A nanobody against the bacterial glycine cleavage system H protein

Target, glycine cleavage system H protein: MLILDELCYSEEHIWVRREGDHTVTLGITDYAQSELGALSYVELPNEGDEIMPYESFGSIECSRIVTDLYAPLAGHVLEVNEDVIDDPAIINHSPYKEGWVIRAKLSSSDELDRLMSADDYEEYVLDGKL

Starting nanobody, numbered sequentially along the chain: QVQLQESGGGLVQAGGSLRLSCAASGITIKAAPAAWYRQTPGKQRERIAIISRRGYPYYVDSVKGRFTISRDDAKNTMYLQMNSLIPEDTAVYYCNLWLLERIIAVKFWGRGTQVTVSS

Backbone model:
């Protein structure tokens, strides 16, 4: 289970990278992609769509389940990763690099303060396994 | 067995206040995000407030500034304080918890409580 120290994390297994200028990149954590297995389909929002905490902004499908992607913060979509739509397995092989899913503009900089650190996320995941 | 029990609904005049409670049993309310939904006849159930596992509240615009979601972990109970009520707030209010079992959401719902705001 790989967890990068520089990222923020949600309880719904979305990582968030600060890009500056109230812009963030979102993706699925290494833990979540490992638990899902090989992905066959990814549905992402449209540019300009609003996102709100704990609301679905997309979905993913593997051979065993279909599950939603839940937004970790409030904002609006600037860009979606078309490469991941074309080849969802990118998320499995490169969850933190090529496997990003959307870029978004934050509604407020305070949104990031409400997310988990890498240490908090690791503890959260390990407690869930027990 | 997980059970959610809403209470505190009723009839109130416009401009008035109500406090809804959602008591949980069979699950620790702190373990999951907790939300209030409402539903009017003929419409889909709408989430109006949610409080994160870590205690951060979020609201839809229509209730922001008037409603406050909170949680008492010791009593295993979630609350919705509703102030400055308007007739448009008339609905059945439901509490909701959902828990990720690893990556799969498991959702729990209360039976709902009616709130009626008279003009």

The structures and binding effects described here were computed rather than measured.

Once Y56I, P57T, Y58V and R102Y were introduced into the starting nanobody, the first reference, its predicted interaction with the target weakened greatly. In CDR2, Y56 and Y58 had rested against target R114, which P57 only grazed, and Y58 had also met target P53 and Y54. In CDR3, R102 had formed a salt bridge with target E35 and a backbone hydrogen bond to target H13. The variant could not be placed reliably, so the loss could not be traced to any particular contact.

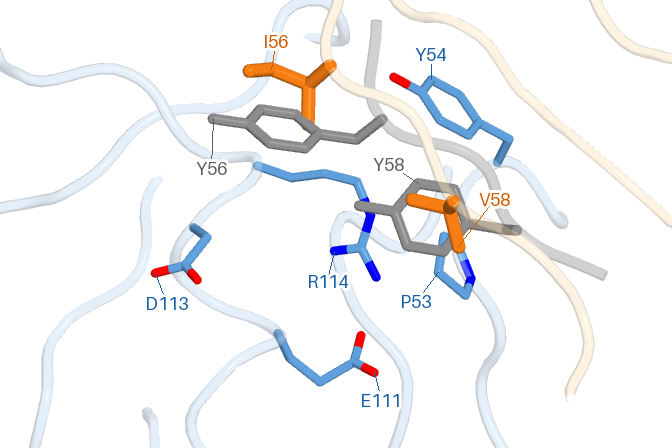
Binder mutations Y58V and Y56I near target P53, Y54 and R114, with old side chains gray, new ones orange and target residues blue. These views use one predicted model apiece and draw its polar contacts as dashes; the description keeps to bonds found in a majority of the models.

Introducing only Y56I and R102Y decreased the predicted affinity. I56 still lay against target R114. Y102 touched and hydrogen-bonded to target E35, but the salt bridge and the backbone bond to target H13 were gone. A neutral ring may have been a poorer partner for the carboxylate, although neither mutation was tested alone.

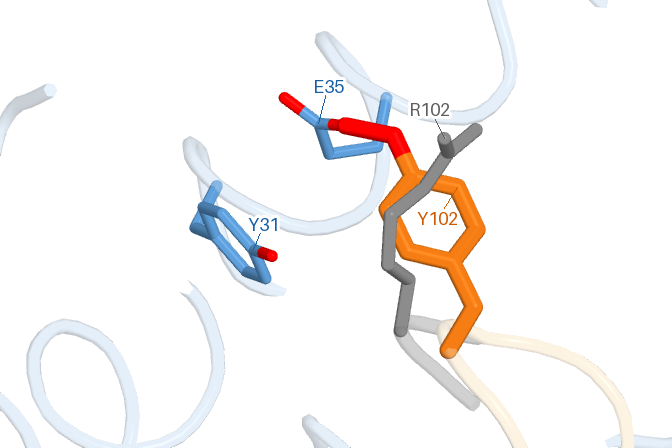
Binder mutation R102Y beside target Y31 and E35.

The computed affinity conferred by R53L, Y56F, Y58E and W98R trailed that of the reference. L53 stayed against target E11 and Y124 but lacked arginine's salt bridge to E11, while F56 remained on target R114. E58 exchanged tyrosine's broad packing for a salt bridge with target R114. Where W98 had lain against target E12, Y54 and Y70, arginine paired with E12, hydrogen-bonded to the Y54 backbone and still met Y70. Binder P33 and S52 lost touch with target Y54, so reduced packing around that ring may have outweighed the new ion pairs.

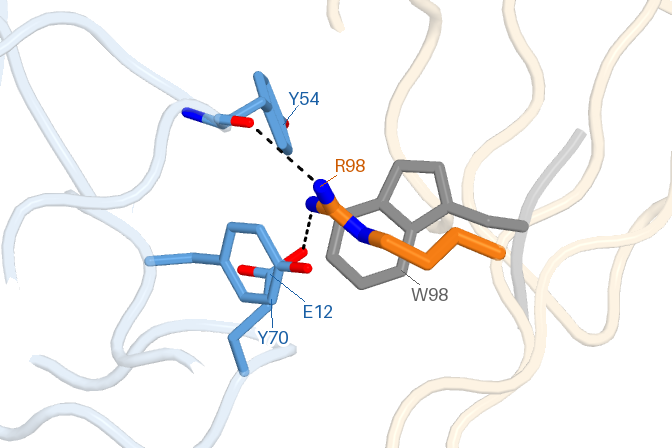
Binder mutation W98R among target E12, Y54 and Y70.

Set against the reference, P33A, R53L, W98R and I103V gave roughly a tie in predicted binding. A33 lost proline's contact with target Y54, and L53 again gave up the salt bridge to target E11. In return, R98 paired with target E12, binder R54 reached target E11, and V103 added target H13 and Y31 to isoleucine's partners A32, E35 and L36. Gains and losses apparently cancelled, and the reference was kept.

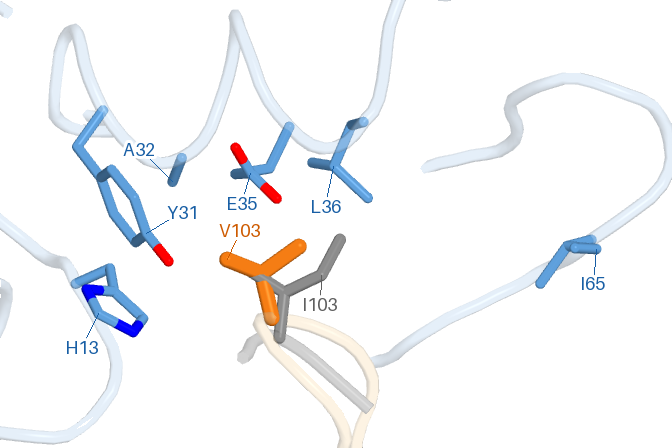
Binder mutation I103V with target H13, Y31, A32, E35 and L36.

With just W98R and I103V introduced, the modelled interaction persisted essentially unaltered. R98 and V103 made the same contacts as in the preceding variant, but binder R53 lost its salt bridge to target E11, and binder I104 left target I65. Local gains seemed to be paid for elsewhere, and the starting design remained the reference.

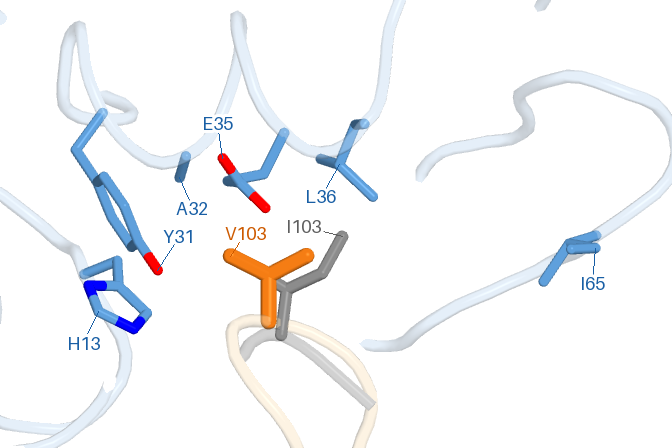
Binder mutation I103V near target A32, E35, L36 and I65.

Introducing Y56L and L100G sharply decreased the expected affinity. Y56 had leaned on target R114, and L100 on target E12. Glycine removes a side chain and loosens the backbone, which may have unsettled CDR3, but no dependable model of the complex emerged to test that idea.

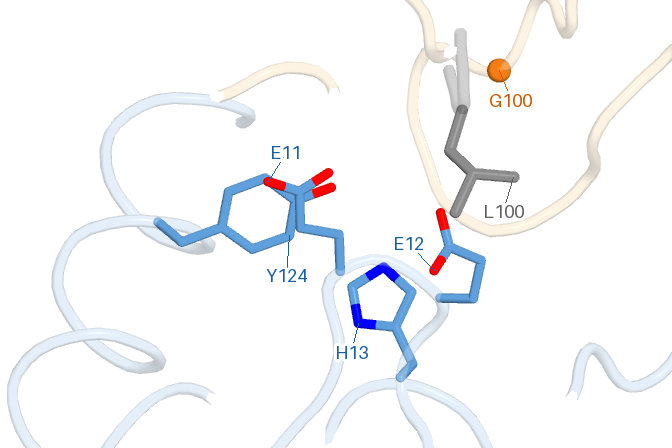
Binder mutation L100G near target E11, E12 and H13.

The affinity predicted for Y56P, Y58S, L100K and K107R fell far below that of the reference. Both tyrosines facing target R114 were replaced, as were the leucine on target E12 and a lysine that only brushed target Y70. The variant's binding geometry was uncertain. Lost aromatic surface and proline's restriction of the backbone were both plausible causes.

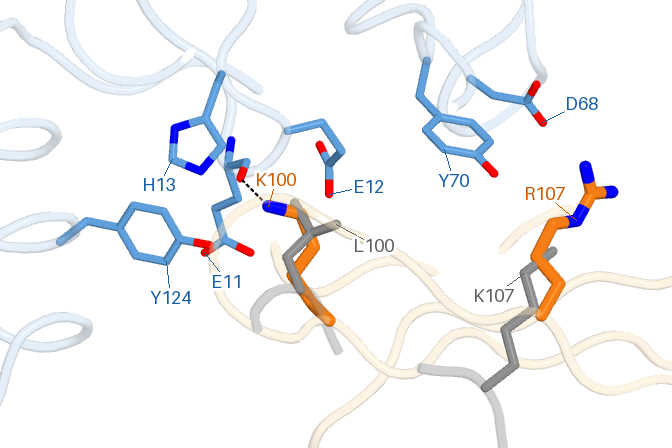
Binder mutations L100K and K107R with target E12, D68 and Y70.

Between the P33R and S52Y variant and the reference, the predicted advantage went heavily to the reference. P33 and S52 had both sat against target Y54. Much larger side chains may have crowded that ring, though the model offered no trustworthy arrangement in which to see this.

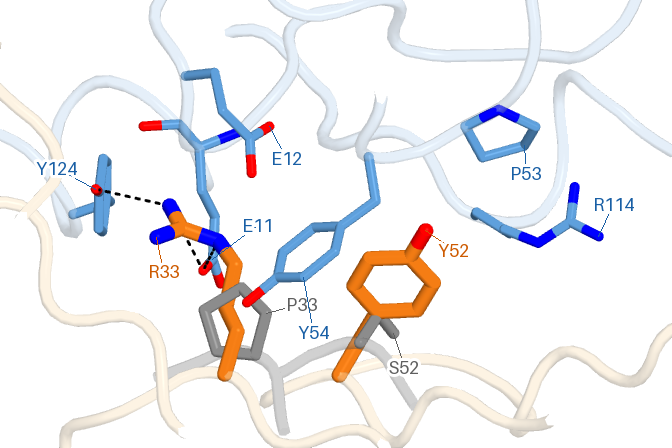
Binder mutations P33R and S52Y around target E11, E12 and Y54.

Once P33I and W98R were introduced, the predicted interaction strengthened, and this variant became the reference. I33 kept proline's contact with target Y54 and extended to target E12. R98 again formed a salt bridge with target E12, bonded to the target Y54 backbone and lay against target Y70. Nearby, binder S52 and the R53 backbone gained hydrogen bonds to target E11, and R53 another to target Y124, although binder R53 and R102 lost their salt bridges and R102 its bond to target H13. Since W98R had brought no net gain in other combinations, the larger nonpolar residue at 33 probably mattered, alone or together with the arginine.

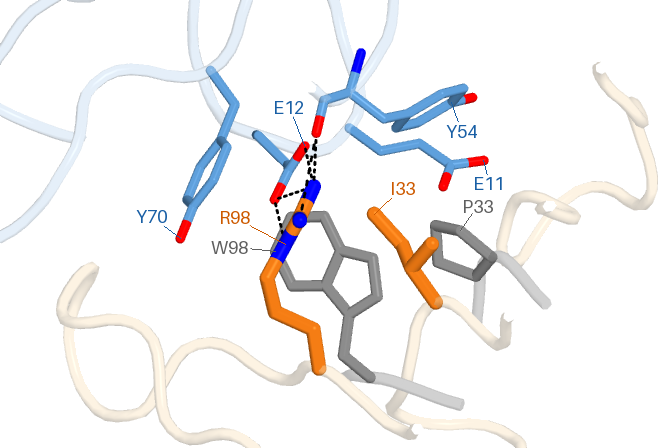
Binder mutations W98R and P33I with target E11, E12, Y54 and Y70.

Introducing S52R and R54K into this new reference greatly decreased its computed affinity. S52 had hydrogen-bonded to target E11 and touched target Y54, while binder R54 had engaged target E11, M116 and the R114 backbone. No reliable complex was obtained. As with the earlier tyrosine, bulk at 52 was a possible cause, despite a charge complementary to the nearby glutamate.

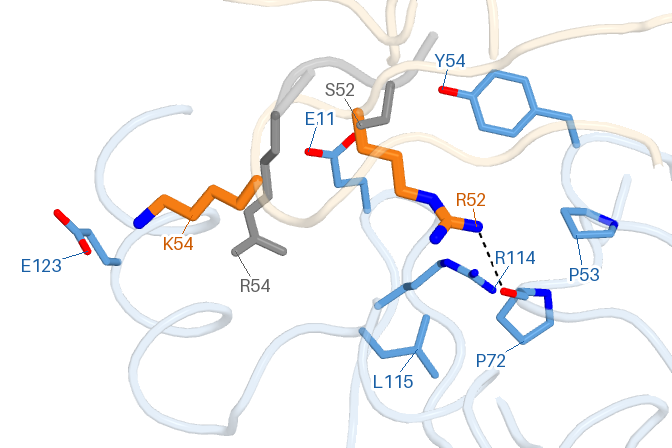
Binder mutations R54K and S52R near target E11, Y54 and R114.

The modelled affinity conferred by R98L and I103M trailed far behind that of the reference. L98 retained contact with target Y70 but could supply neither the salt bridge to target E12 nor the hydrogen bond to the target Y54 backbone. M103 kept most of isoleucine's neighbors, losing target Y31 and adding a backbone bond to target T67. Hydrogen bonds from binder S52 and R54 also disappeared. The polar losses at 98 seemed the likelier cause, though the mutations were not separated.

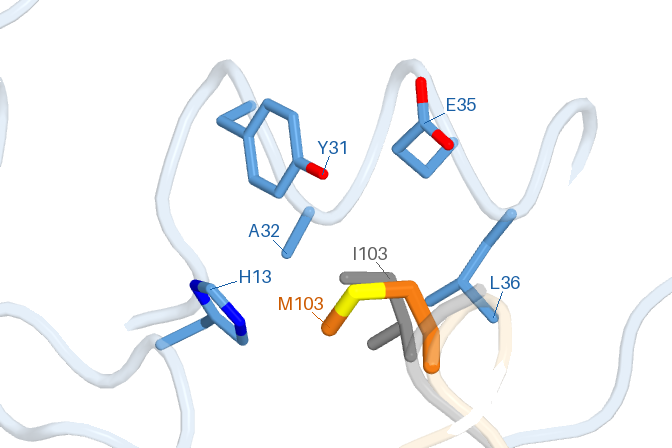
Binder mutation I103M among target H13, Y31, A32, E35 and L36.

For A32T and Y58D against the reference, the advantage in predicted binding went to the variant, which became the reference in turn. Binder position 32 made no lasting target contact before or after. Y58 had covered target P53, Y54 and R114 and hydrogen-bonded to R114, whereas D58 only skimmed Y54 and R114. These contacts did not explain the gain, although attraction between aspartate and the target arginine may have contributed.

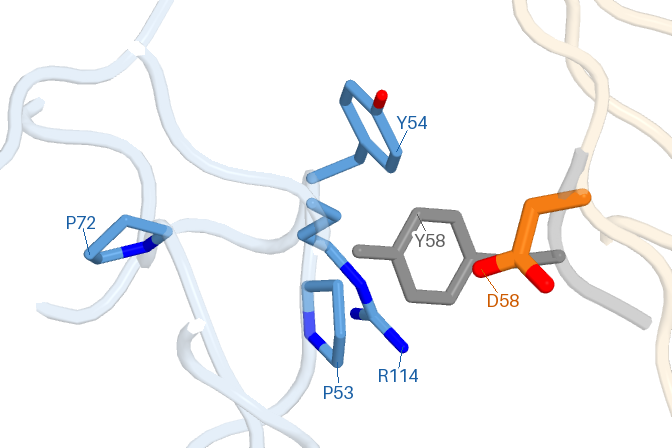
Binder mutation Y58D beside target P53, Y54 and R114.

Once I33N and S52L were introduced, the computed interaction weakened severely. N33 replaced packing against target E12 and Y54 with a hydrogen bond to E12. L52 made the opposite trade, giving up a hydrogen bond to target E11 to rest against E11 and Y54. Binder D58 gained contact with target Y54, while binder R47 lost its bond to that residue's backbone. The result suggested that the placement of polar and nonpolar groups mattered more than simply making contact.

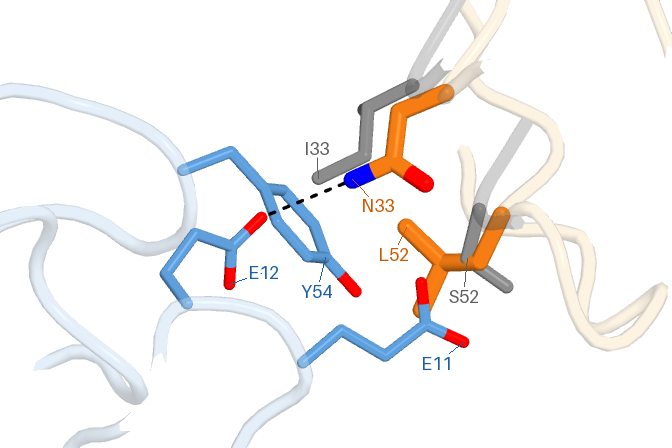
Binder mutations I33N and S52L with target E11, E12 and Y54.

Introducing R53Y and R98H steeply decreased the predicted affinity. Y53 kept the backbone bond to target E11 and still lay against target Y124, but no longer hydrogen-bonded to the latter. H98, shorter than arginine and mostly uncharged, reduced the salt bridge with target E12 to a hydrogen bond. Both position 98 and binder R47 lost their bonds to the target Y54 backbone. This thinning of polar interactions probably contributed to the decline.

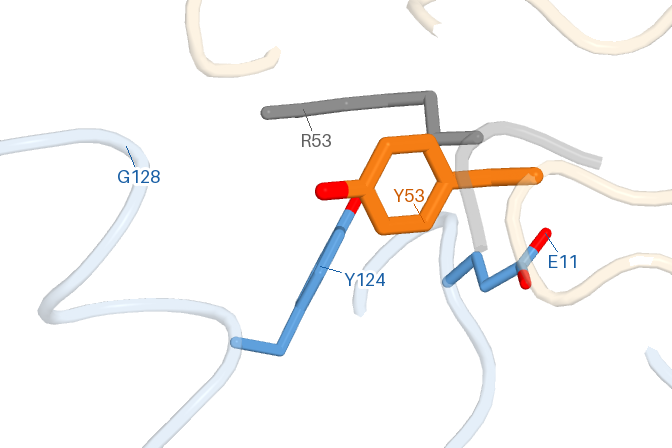
Binder mutation R53Y near target E11, Y124 and G128.

The affinity expected from I33Y, I50Y, R98K and I103L was far below that of the reference. I33 and I50 had flanked target Y54, R98 had linked its backbone to target E12, and I103 had fitted against target H13 and the helix bearing Y31, A32, E35 and L36. The variant had no credible bound structure, leaving crowding by the tyrosines and lysine's more limited hydrogen bonding as conjectures.

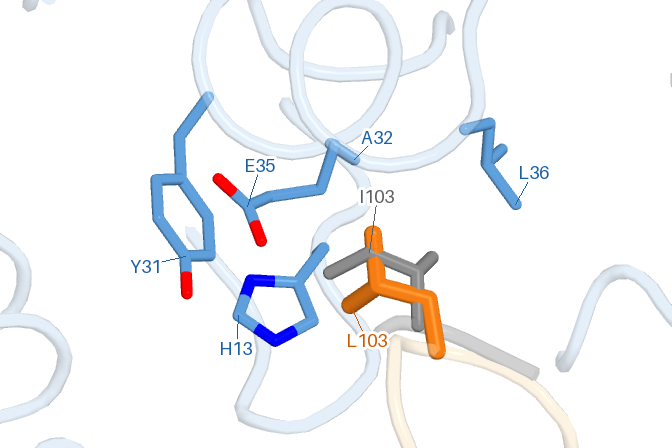
Binder mutation I103L beside target H13, Y31, A32, E35 and L36.

Comparing Y56H, I104V, V106Q and K107N with the reference gave the predicted advantage to the variant, and all four mutations were carried forward. Positions 56 and 106 had no persistent target contact in either design, and V104 preserved isoleucine's packing against target I65 and T67. K107 had only brushed target D68 and Y70, whereas N107 hydrogen-bonded to Y70. That bond was the most visible candidate for the gain, which came despite binder R47 losing its bond to the target Y54 backbone, but no mutation was isolated.

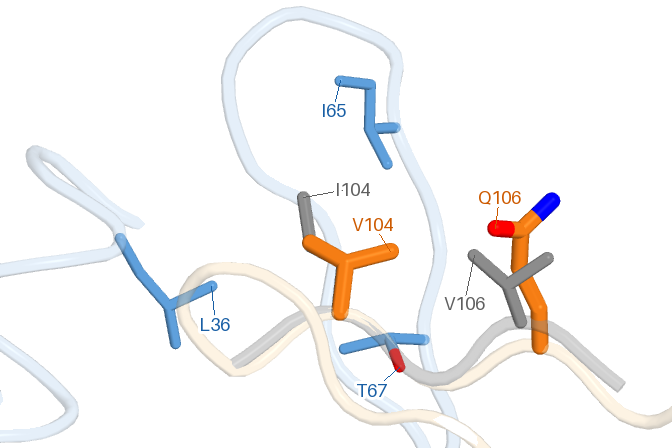
Binder mutations I104V and V106Q near target L36, I65 and T67.

Once D58E and A105L were introduced, the modelled interaction weakened greatly. In the reference, D58 now formed a salt bridge with target R114, and E58 preserved it. L105 still met target Y70 but lacked alanine's backbone hydrogen bond to target T67. Binder R98 also lost its salt bridge to target E12, and binder R54 its packing against target E11 and Y124. One or both longer side chains may have shifted the loops.

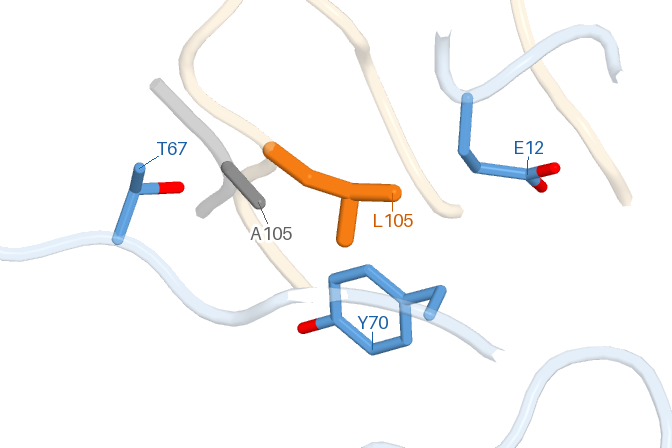
Binder mutation A105L with target E12, T67 and Y70.

The best design carried A32T, P33I, Y56H, Y58D, W98R, I104V, V106Q and K107N. It was predicted to bind far better than the starting nanobody, through a confidently modelled interface.

Final nanobody: QVQLQESGGGLVQAGGSLRLSCAASGITIKATIAAWYRQTPGKQRERIAIISRRGHPDYVDSVKGRFTISRDDAKNTMYLQMNSLIPEDTAVYYCNLRLLERIVAQNFWGRGTQVTVSS

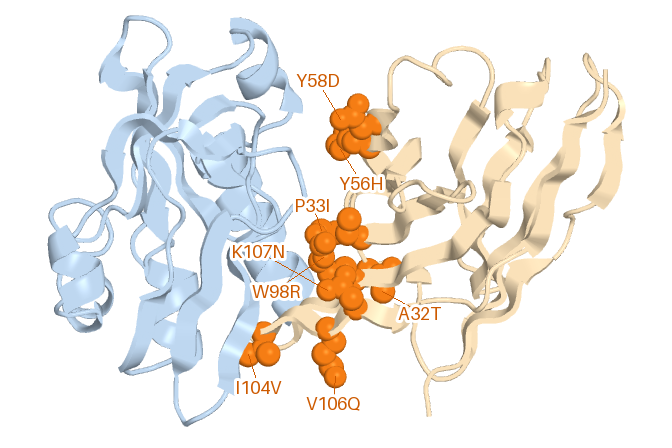
The final complex, with the target pale blue, the binder pale orange and side chains that differ from the start as orange spheres.

Overall, the predictions favored moderately sized nonpolar side chains around target Y54, supplied by binder I33 and I50, with polar partners for the neighboring glutamates. Arginine at 98 linked target E12, the Y54 backbone and Y70, while binder L100 also lay against E12. Target E11 took hydrogen bonds from the small binder residue S52 and the backbones of binder R53 and R54, both of which rested on target Y124. Binder R47 bonded to the target P53 backbone, and binder D58 and R102 matched the charges of target R114 and E35.

Further along CDR3, the favored arrangement placed a branched aliphatic residue at 103 against the target helix around A32, V104 against target I65 and T67, a small residue at 105 with its backbone bonded to target T67, and N107 bonded to target Y70. The predictions disfavored variants with bulky residues at 52 or 105, tyrosines at 33 and 50, arginine or asparagine at 33, glycine or lysine at 100, or leucine, histidine or lysine at 98. Because every variant combined mutations, each of these preferences remained an inference.